A minibinder for a helical surface of a mycobacterial oxygenase domain protein

The binder covered a mostly helical surface near the target's C-terminus, where leucine, methionine and aromatic side chains lay among charged ones. The target was an ER-bound oxygenase mpaB/mpaB'/Rubber oxygenase catalytic domain-containing protein from an unclassified Mycobacterium.

Target sequence: MVMEADPPIAAPADGQARQRLQVARPGLRFSEVMTGMITMGITDPVKGYDNDAAIAMRLNATVTVPNVPGFIKDPMHKGQWHATGSIPVLGGDLTGVGDGDFGLFRRAIRDEKGVRELVYDTMFSVGDRKYRMRGRKYVEPSPPWRLWPATTTLYVQLFQASGGIGEPVAAGILRLSLRAFLRQMLTMEVLGEFGWLDKRMQKLAFYRFFITSLVNTYVKGRRW

Starting binder sequence: MSKEDMERLLNFSEDFLEEQKAKGIDDPDEVFALMAEAFRDFRKKNPTVDEPLGKFFIFFLLNL

In silico complex, binder last:
Amino acid sequence: MVMEADPPIAAPADGQARQRLQVARPGLRFSEVMTGMITMGITDPVKGYDNDAAIAMRLNATVTVPNVPGFIKDPMHKGQWHATGSIPVLGGDLTGVGDGDFGLFRRAIRDEKGVRELVYDTMFSVGDRKYRMRGRKYVEPSPPWRLWPATTTLYVQLFQASGGIGEPVAAGILRLSLRAFLRQMLTMEVLGEFGWLDKRMQKLAFYRFFITSLVNTYVKGRRW
Amino acid sequence: MSKEDMERLLNFSEDFLEEQKAKGIDDPDEVFALMAEAFRDFRKKNPTVDEPLGKFFIFFLLNL
């Protein structure tokens, strides 16, 4: 009697479907709403934010990480983002043009102090006019109470789209409030057809990456 | 909360979810009930972890 060849088990379709979906790699999406002040004719974000002529601006960043495991392994921690919002200083609503570059905890090009950057680069339009945005959050070795400001403060410079490398035409600062942070967490979703538990495991992997990256930055900032 | 306590909580959360996946459990109500029991055992082995903060941390990670 031959019992070595198992008959096909009527295995749950979930097991086979999850294996195929895992090969397709899960993604993650979330939205950030940041608000602040920006000034035309200023090149320095801090001066643009503090200027008496500064005008309010709102930015909604919808971030997509198309491959969570690959994102964590790639030192560029590269994702995509789409901008929408209100920028009255440029005369209306802004809308992203194409895919923006999102980066999480990238090593700064001149990493003299162990600084990590969160990168928000995109082309965008206001009406028929096109611009380029350079947005940065800076996370450096620091006491723990500096981590909230560091991860929630976006330094923004705007450029003419067709001007090449010219100087910024506007600059300012946007911030993520606690209320907006909580709203951001509620928008986080795992992309793809996964069961509830698998989605939780993917979110946990991303949260672990984020938390450990911040903690490692803090530990590196400690000196004797 | 110390870095070591955070790592222990993260490890607990990942190990717990892996255990439920291995058992084929995918019902949120069942997972949270099992997590409550598992967290009590974790606290016995890790008494330095503050219970209210530890529960909030795990609840946050598993709910969002």

All structures were modeled, and the effects on binding were computed estimates that no experiment tested. The binder had 64 residues and three helices; every residue numbered higher than that belongs to the target.

The first trial, L17R, replaced a leucine in the binder's first helix that rested against target residues L197, R200 and M201. Predicted affinity fell sharply from that of the starting design. The variant could not be placed reliably on the target, probably because a positive charge suited neither the nonpolar neighbors nor R200.

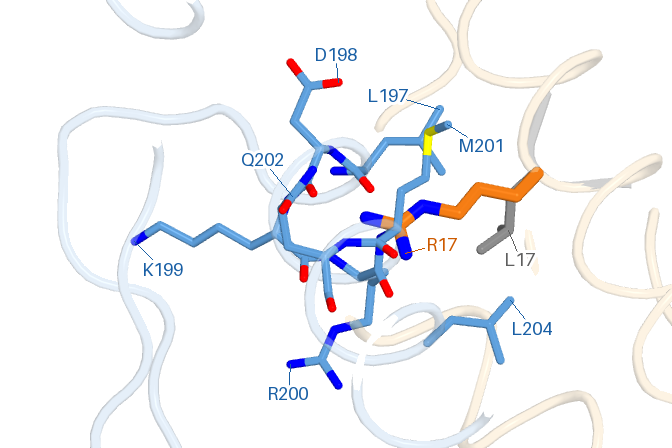
L17R overlaid on the earlier pose, with the old side chain gray, the new one orange and target residues, including L197, R200 and M201, blue. Here and below, any dashes link polar atoms that lie close in one sampled model; the text counts only contacts that most of the models share.

L10Q changed another leucine on that helix, which lay against the target's R208. This mutation was predicted to impair binding severely, and no dependable pose emerged. Leucine may have covered the hydrocarbon stem of the arginine in a way that polar glutamine could not.

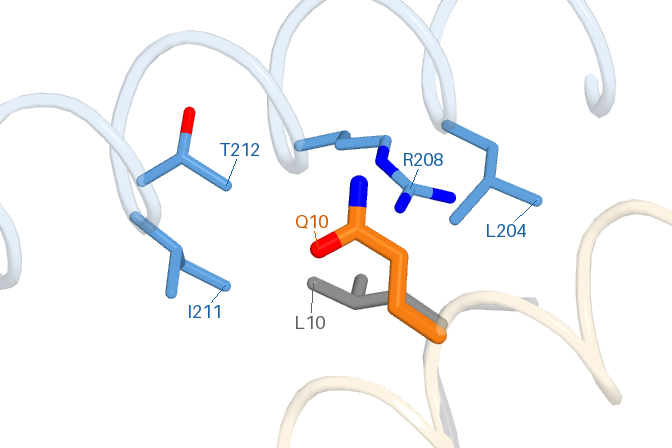
L10Q overlaid on the earlier pose, near target L204, R208 and I211.

At the binder's C-terminus, L64N replaced a leucine that touched M185 and Y207 and hydrogen-bonded through its backbone to R200, K203 and Y207. Predicted affinity rose, making this the best design so far. The asparagine retained only the backbone bonds to R200 and K203, so the contacts did not explain the gain; perhaps a polar residue suited the chain end.

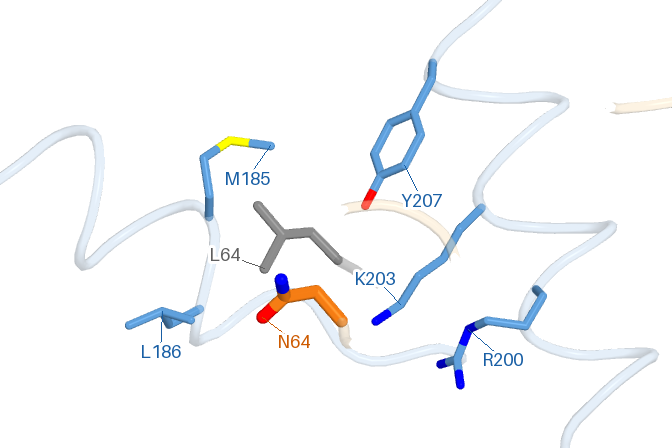
L64N with target M185, R200, K203 and Y207.

With N64 in place, E7K reversed the charge of a first-helix glutamate that only grazed R208. The result was a much poorer predicted binder, with no well-defined position on the target. Because charges act at a distance, lysine plausibly turned attraction to R208 into repulsion despite the scant contact.

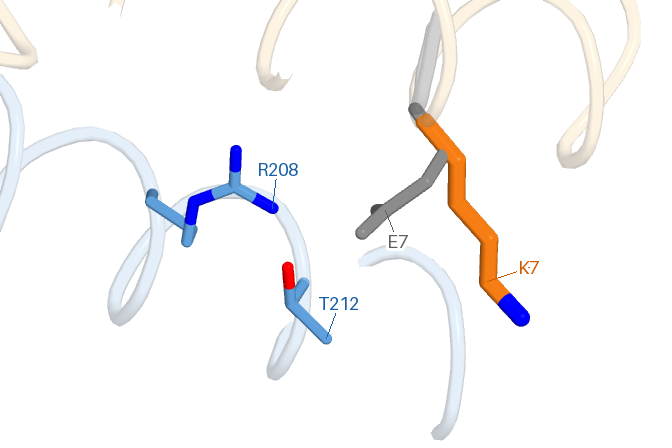
E7K overlaid on the earlier pose, near target R208 and T212.

In the third helix, L61D altered a leucine that sat against L204 and Y207, with a backbone hydrogen bond to R200. Predicted affinity dropped steeply, and the model gave no trustworthy complex. Aspartate probably both removed nonpolar packing and put a charge where water could scarcely reach it.

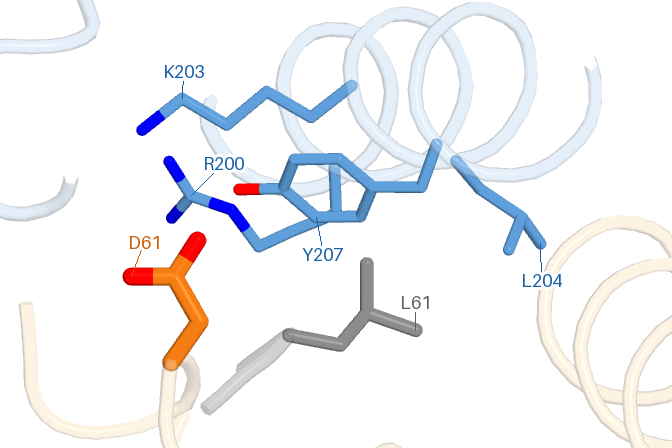
L61D overlaid on the earlier pose, among target R200, K203, L204 and Y207.

D26T changed a binder loop residue that brushed W196 and L197. Predicted affinity was essentially unchanged, and the mutation was not kept. Threonine settled against L197, but this small contact apparently added little.

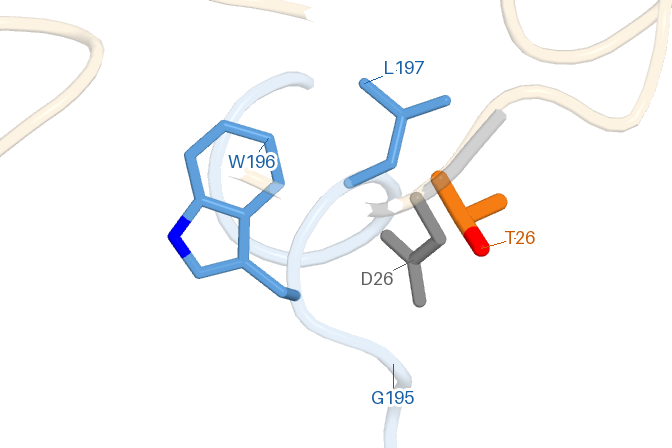
D26T beside target G195, W196 and L197.

K21N replaced a first-helix lysine that lay across L197 and M201 and formed a salt bridge with D198. The variant was a poorer predicted binder. Asparagine preserved both packing contacts but lost the salt bridge, and the binder's E18 parted from M201. The missing charge pair was the likeliest cause.

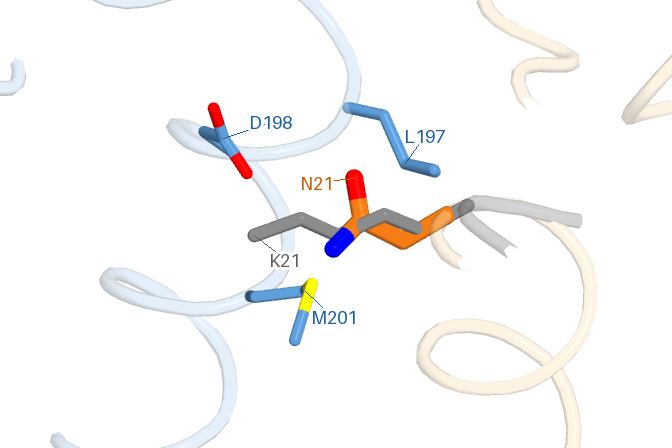
K21N with target L197, D198 and M201.

L10E returned to the binder's L10, which now touched R208 and I211 and made a backbone hydrogen bond to R208. Predicted affinity fell greatly, leaving the pose uncertain. Although glutamate could in principle pair with arginine, this result and that of L10Q suggested that the position needed a nonpolar side chain.

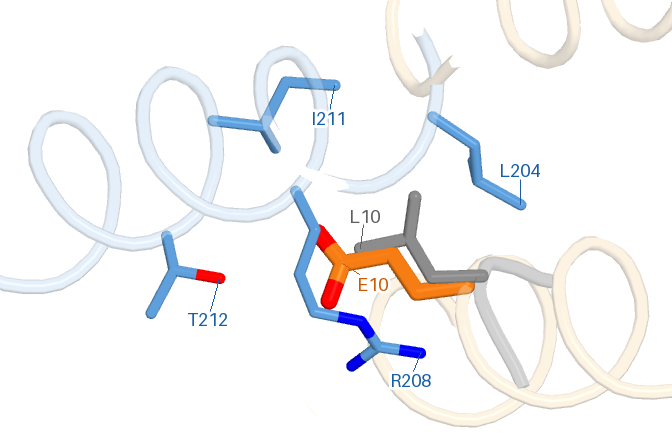
L10E overlaid on the earlier pose, near target L204, R208 and I211.

F56L exchanged a third-helix phenylalanine that had no lasting contact with the target. The mutation was predicted to improve binding greatly and joined L64N in the best design so far. Leucine made no lasting contact either, but the backbone of the binder's F60 gained hydrogen bonds to K203 and Y207, and L61 reached K203. Meanwhile L17 left L197, K21 left M201, and N64 lost its backbone bond to R200. The smaller side chain may have let the third helix seat itself more favorably.

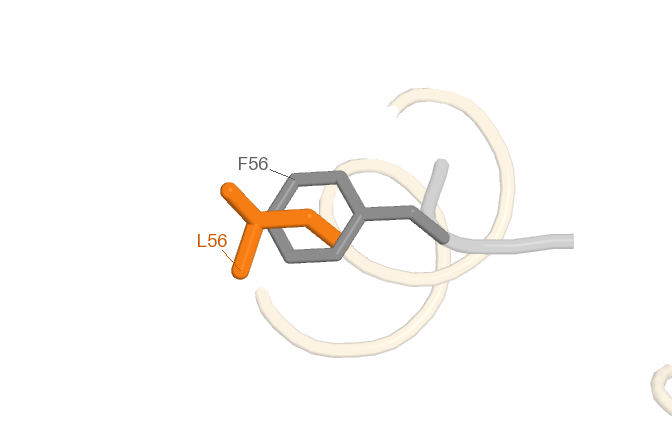
F56L, with no target residue close enough to be drawn.

L61F put an aromatic ring in place of the leucine now lodged against K203, L204 and Y207. Predicted affinity declined sharply. Phenylalanine touched those residues and R200 but lost the backbone bond to R200, while neighboring F60 lost its contact with L182 and its bonds to K203 and Y207. The bulkier ring probably displaced the third helix, at a cost that new contacts by the binder's L17, K21 and D26 did not repay.

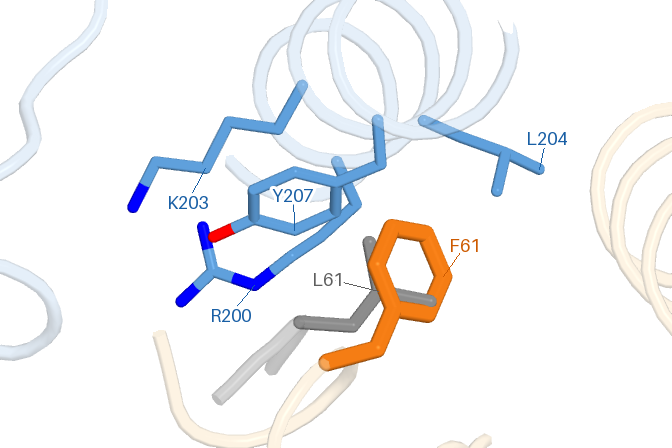
L61F among target R200, K203, L204 and Y207.

F60H changed the adjacent phenylalanine, whose ring met L182, M185 and L186 while its backbone bonded to K203 and Y207. This gave a far poorer predicted binder. Histidine held only the M185 contact and the K203 bond, suggesting that its smaller, more polar ring matched this hydrophobic patch badly.

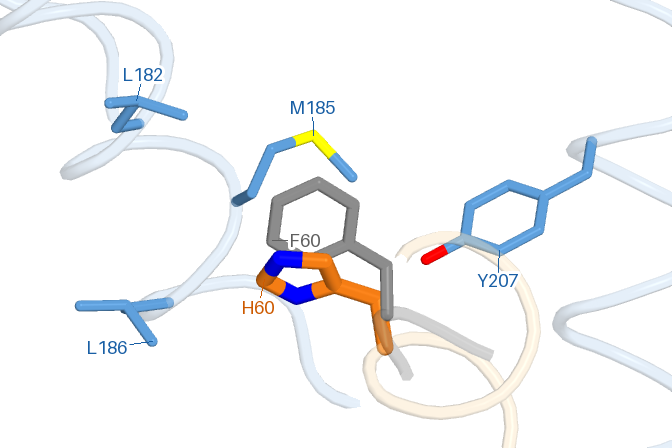
F60H with target L182, M185, L186 and Y207.

Near the binder's N-terminus, E4D shortened a glutamate in marginal contact with W224. Predicted affinity stayed about level, and E4 was retained. Aspartate had no persistent partner on the target, and N64 regained its backbone bond to R200 without evident benefit.

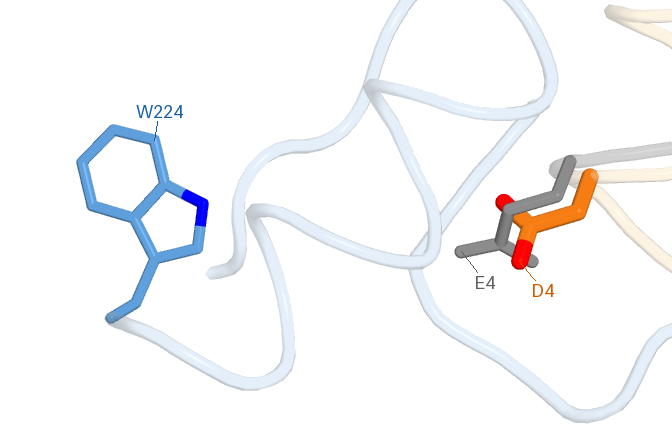
E4D near target W224.

L61E placed a glutamate where the binder's leucine packed against K203, L204 and Y207. It was predicted to impair binding heavily, and no reliable arrangement was found. Greater reach than aspartate did not help, even with R200 and K203 nearby, which pointed again to a need for hydrophobic packing.

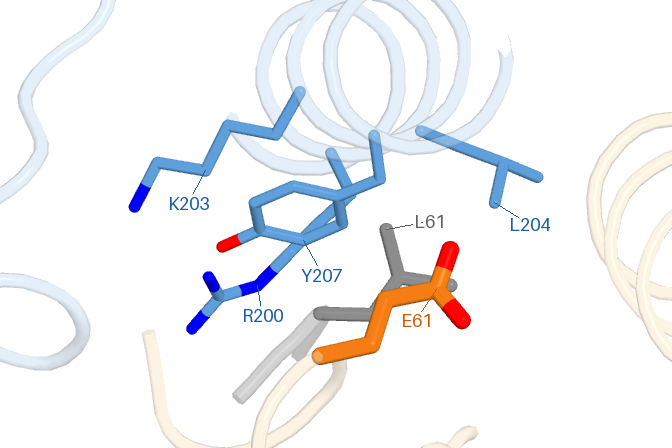
L61E overlaid on the earlier pose, among target R200, K203, L204 and Y207.

F60I substituted a branched aliphatic side chain for the ring that spanned L182, M185 and L186. Predicted affinity fell. Isoleucine touched M185 and Y207 and kept the backbone bond to K203, but missed both leucines, and the binder's L62 and N63 lost backbone bonds to R200. The penalty was milder than with histidine, so hydrophobicity seemed to help, though covering the patch apparently took a larger side chain.

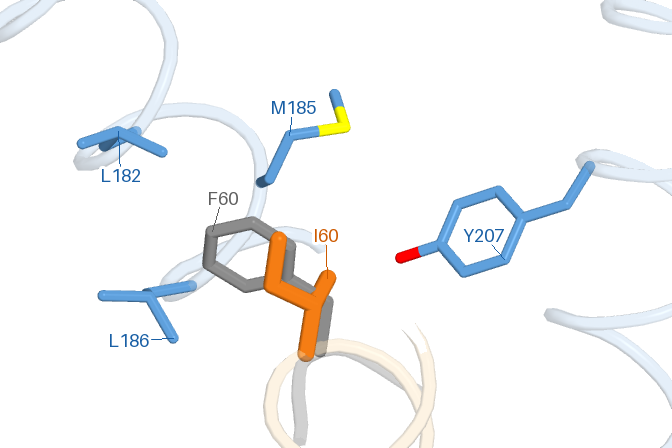
F60I with target L182, M185, L186 and Y207.

D15E lengthened a first-helix aspartate that made no sustained target contact. The variant was about as good a predicted binder and was not carried forward. Glutamate also stayed clear of the target, which probably explained the tolerance. The binder's D26 gained packing and a hydrogen bond with L197, to no apparent effect.

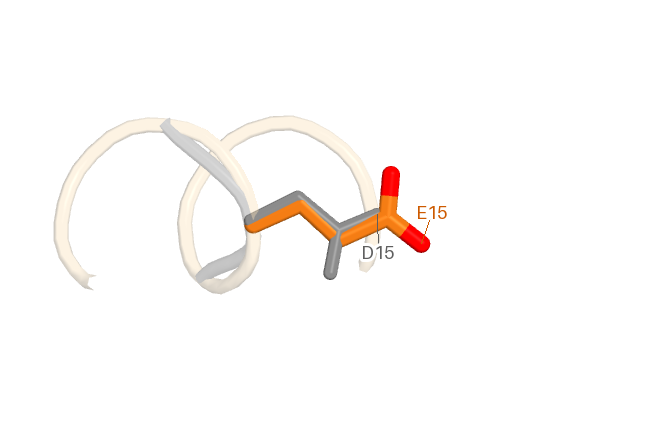
D15E, with no target residue close enough to be drawn.

E4T removed the charge from the glutamate that skimmed W224. Predicted affinity hardly moved, so the best design so far stood. Like aspartate, threonine formed no stable contact, and the bond from N64 to R200 returned. Position 4 appeared to contribute little to recognition.

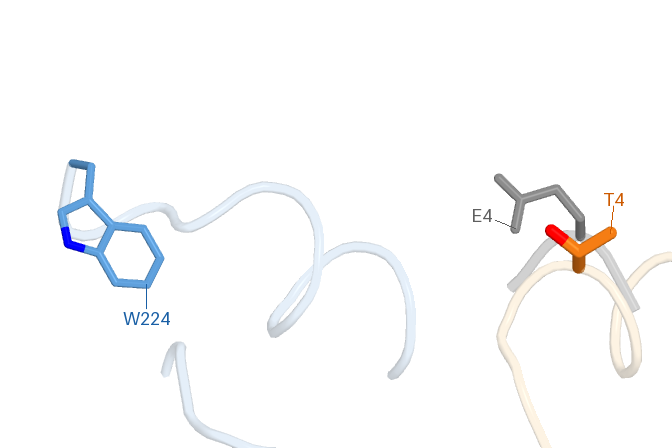
E4T near target W224.

K3P replaced a lysine at the start of the first helix that leaned on V215 and V219. The variant was a better predicted binder, and the mutation was kept. Proline touched only V215, while N64 gained a backbone bond to R200 and L62 lost one. Proline is well accommodated in the first turn of a helix, and it may have steadied this end while offering valine a nonpolar partner.

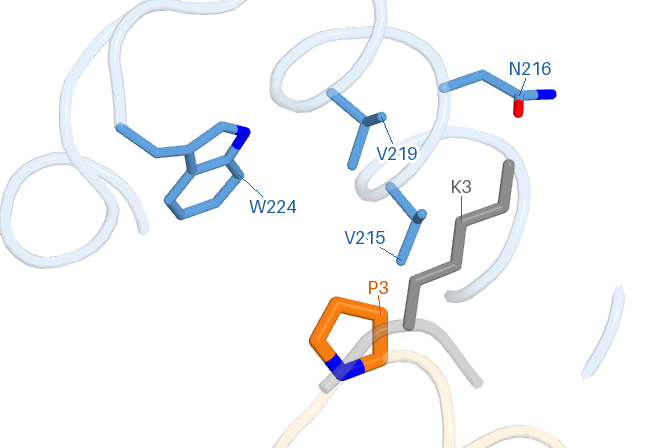
K3P with target V215, N216, V219 and W224.

The best design in the series combined K3P, F56L and L64N. It was a far better predicted binder than the start, and its interface was modeled with confidence.

Final binder sequence: MSPEDMERLLNFSEDFLEEQKAKGIDDPDEVFALMAEAFRDFRKKNPTVDEPLGKLFIFFLLNN

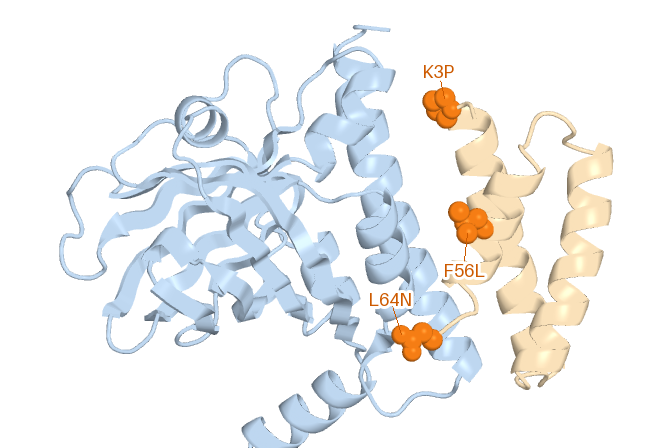
The final complex, with the target pale blue, the binder pale orange and the side chains changed by K3P, F56L and L64N as orange spheres.

Against this target, the predictions favored a hydrophobic interface built chiefly from the binder's first and third helices: L10 against R208 and I211, L17 against R200 and M201, L61 against K203, L204 and Y207, and the large nonpolar ring of F60 across L182, M185 and L186. They favored complementary charges alongside, with E7 paired to R208 and K21 to D198; E14 also paired with R208 but was not varied. Backbone hydrogen bonds tied the binder's C-terminal stretch to R200, K203 and Y207. Proline was preferred at position 3, leucine at 56 and asparagine at 64, while positions 4, 15 and 26 tolerated the substitutions tried. The predictions disfavored polar or charged replacements for the hydrophobic anchors, an aromatic ring at 61, a smaller side chain at 60, a positive charge at 7 and loss of the charge at 21.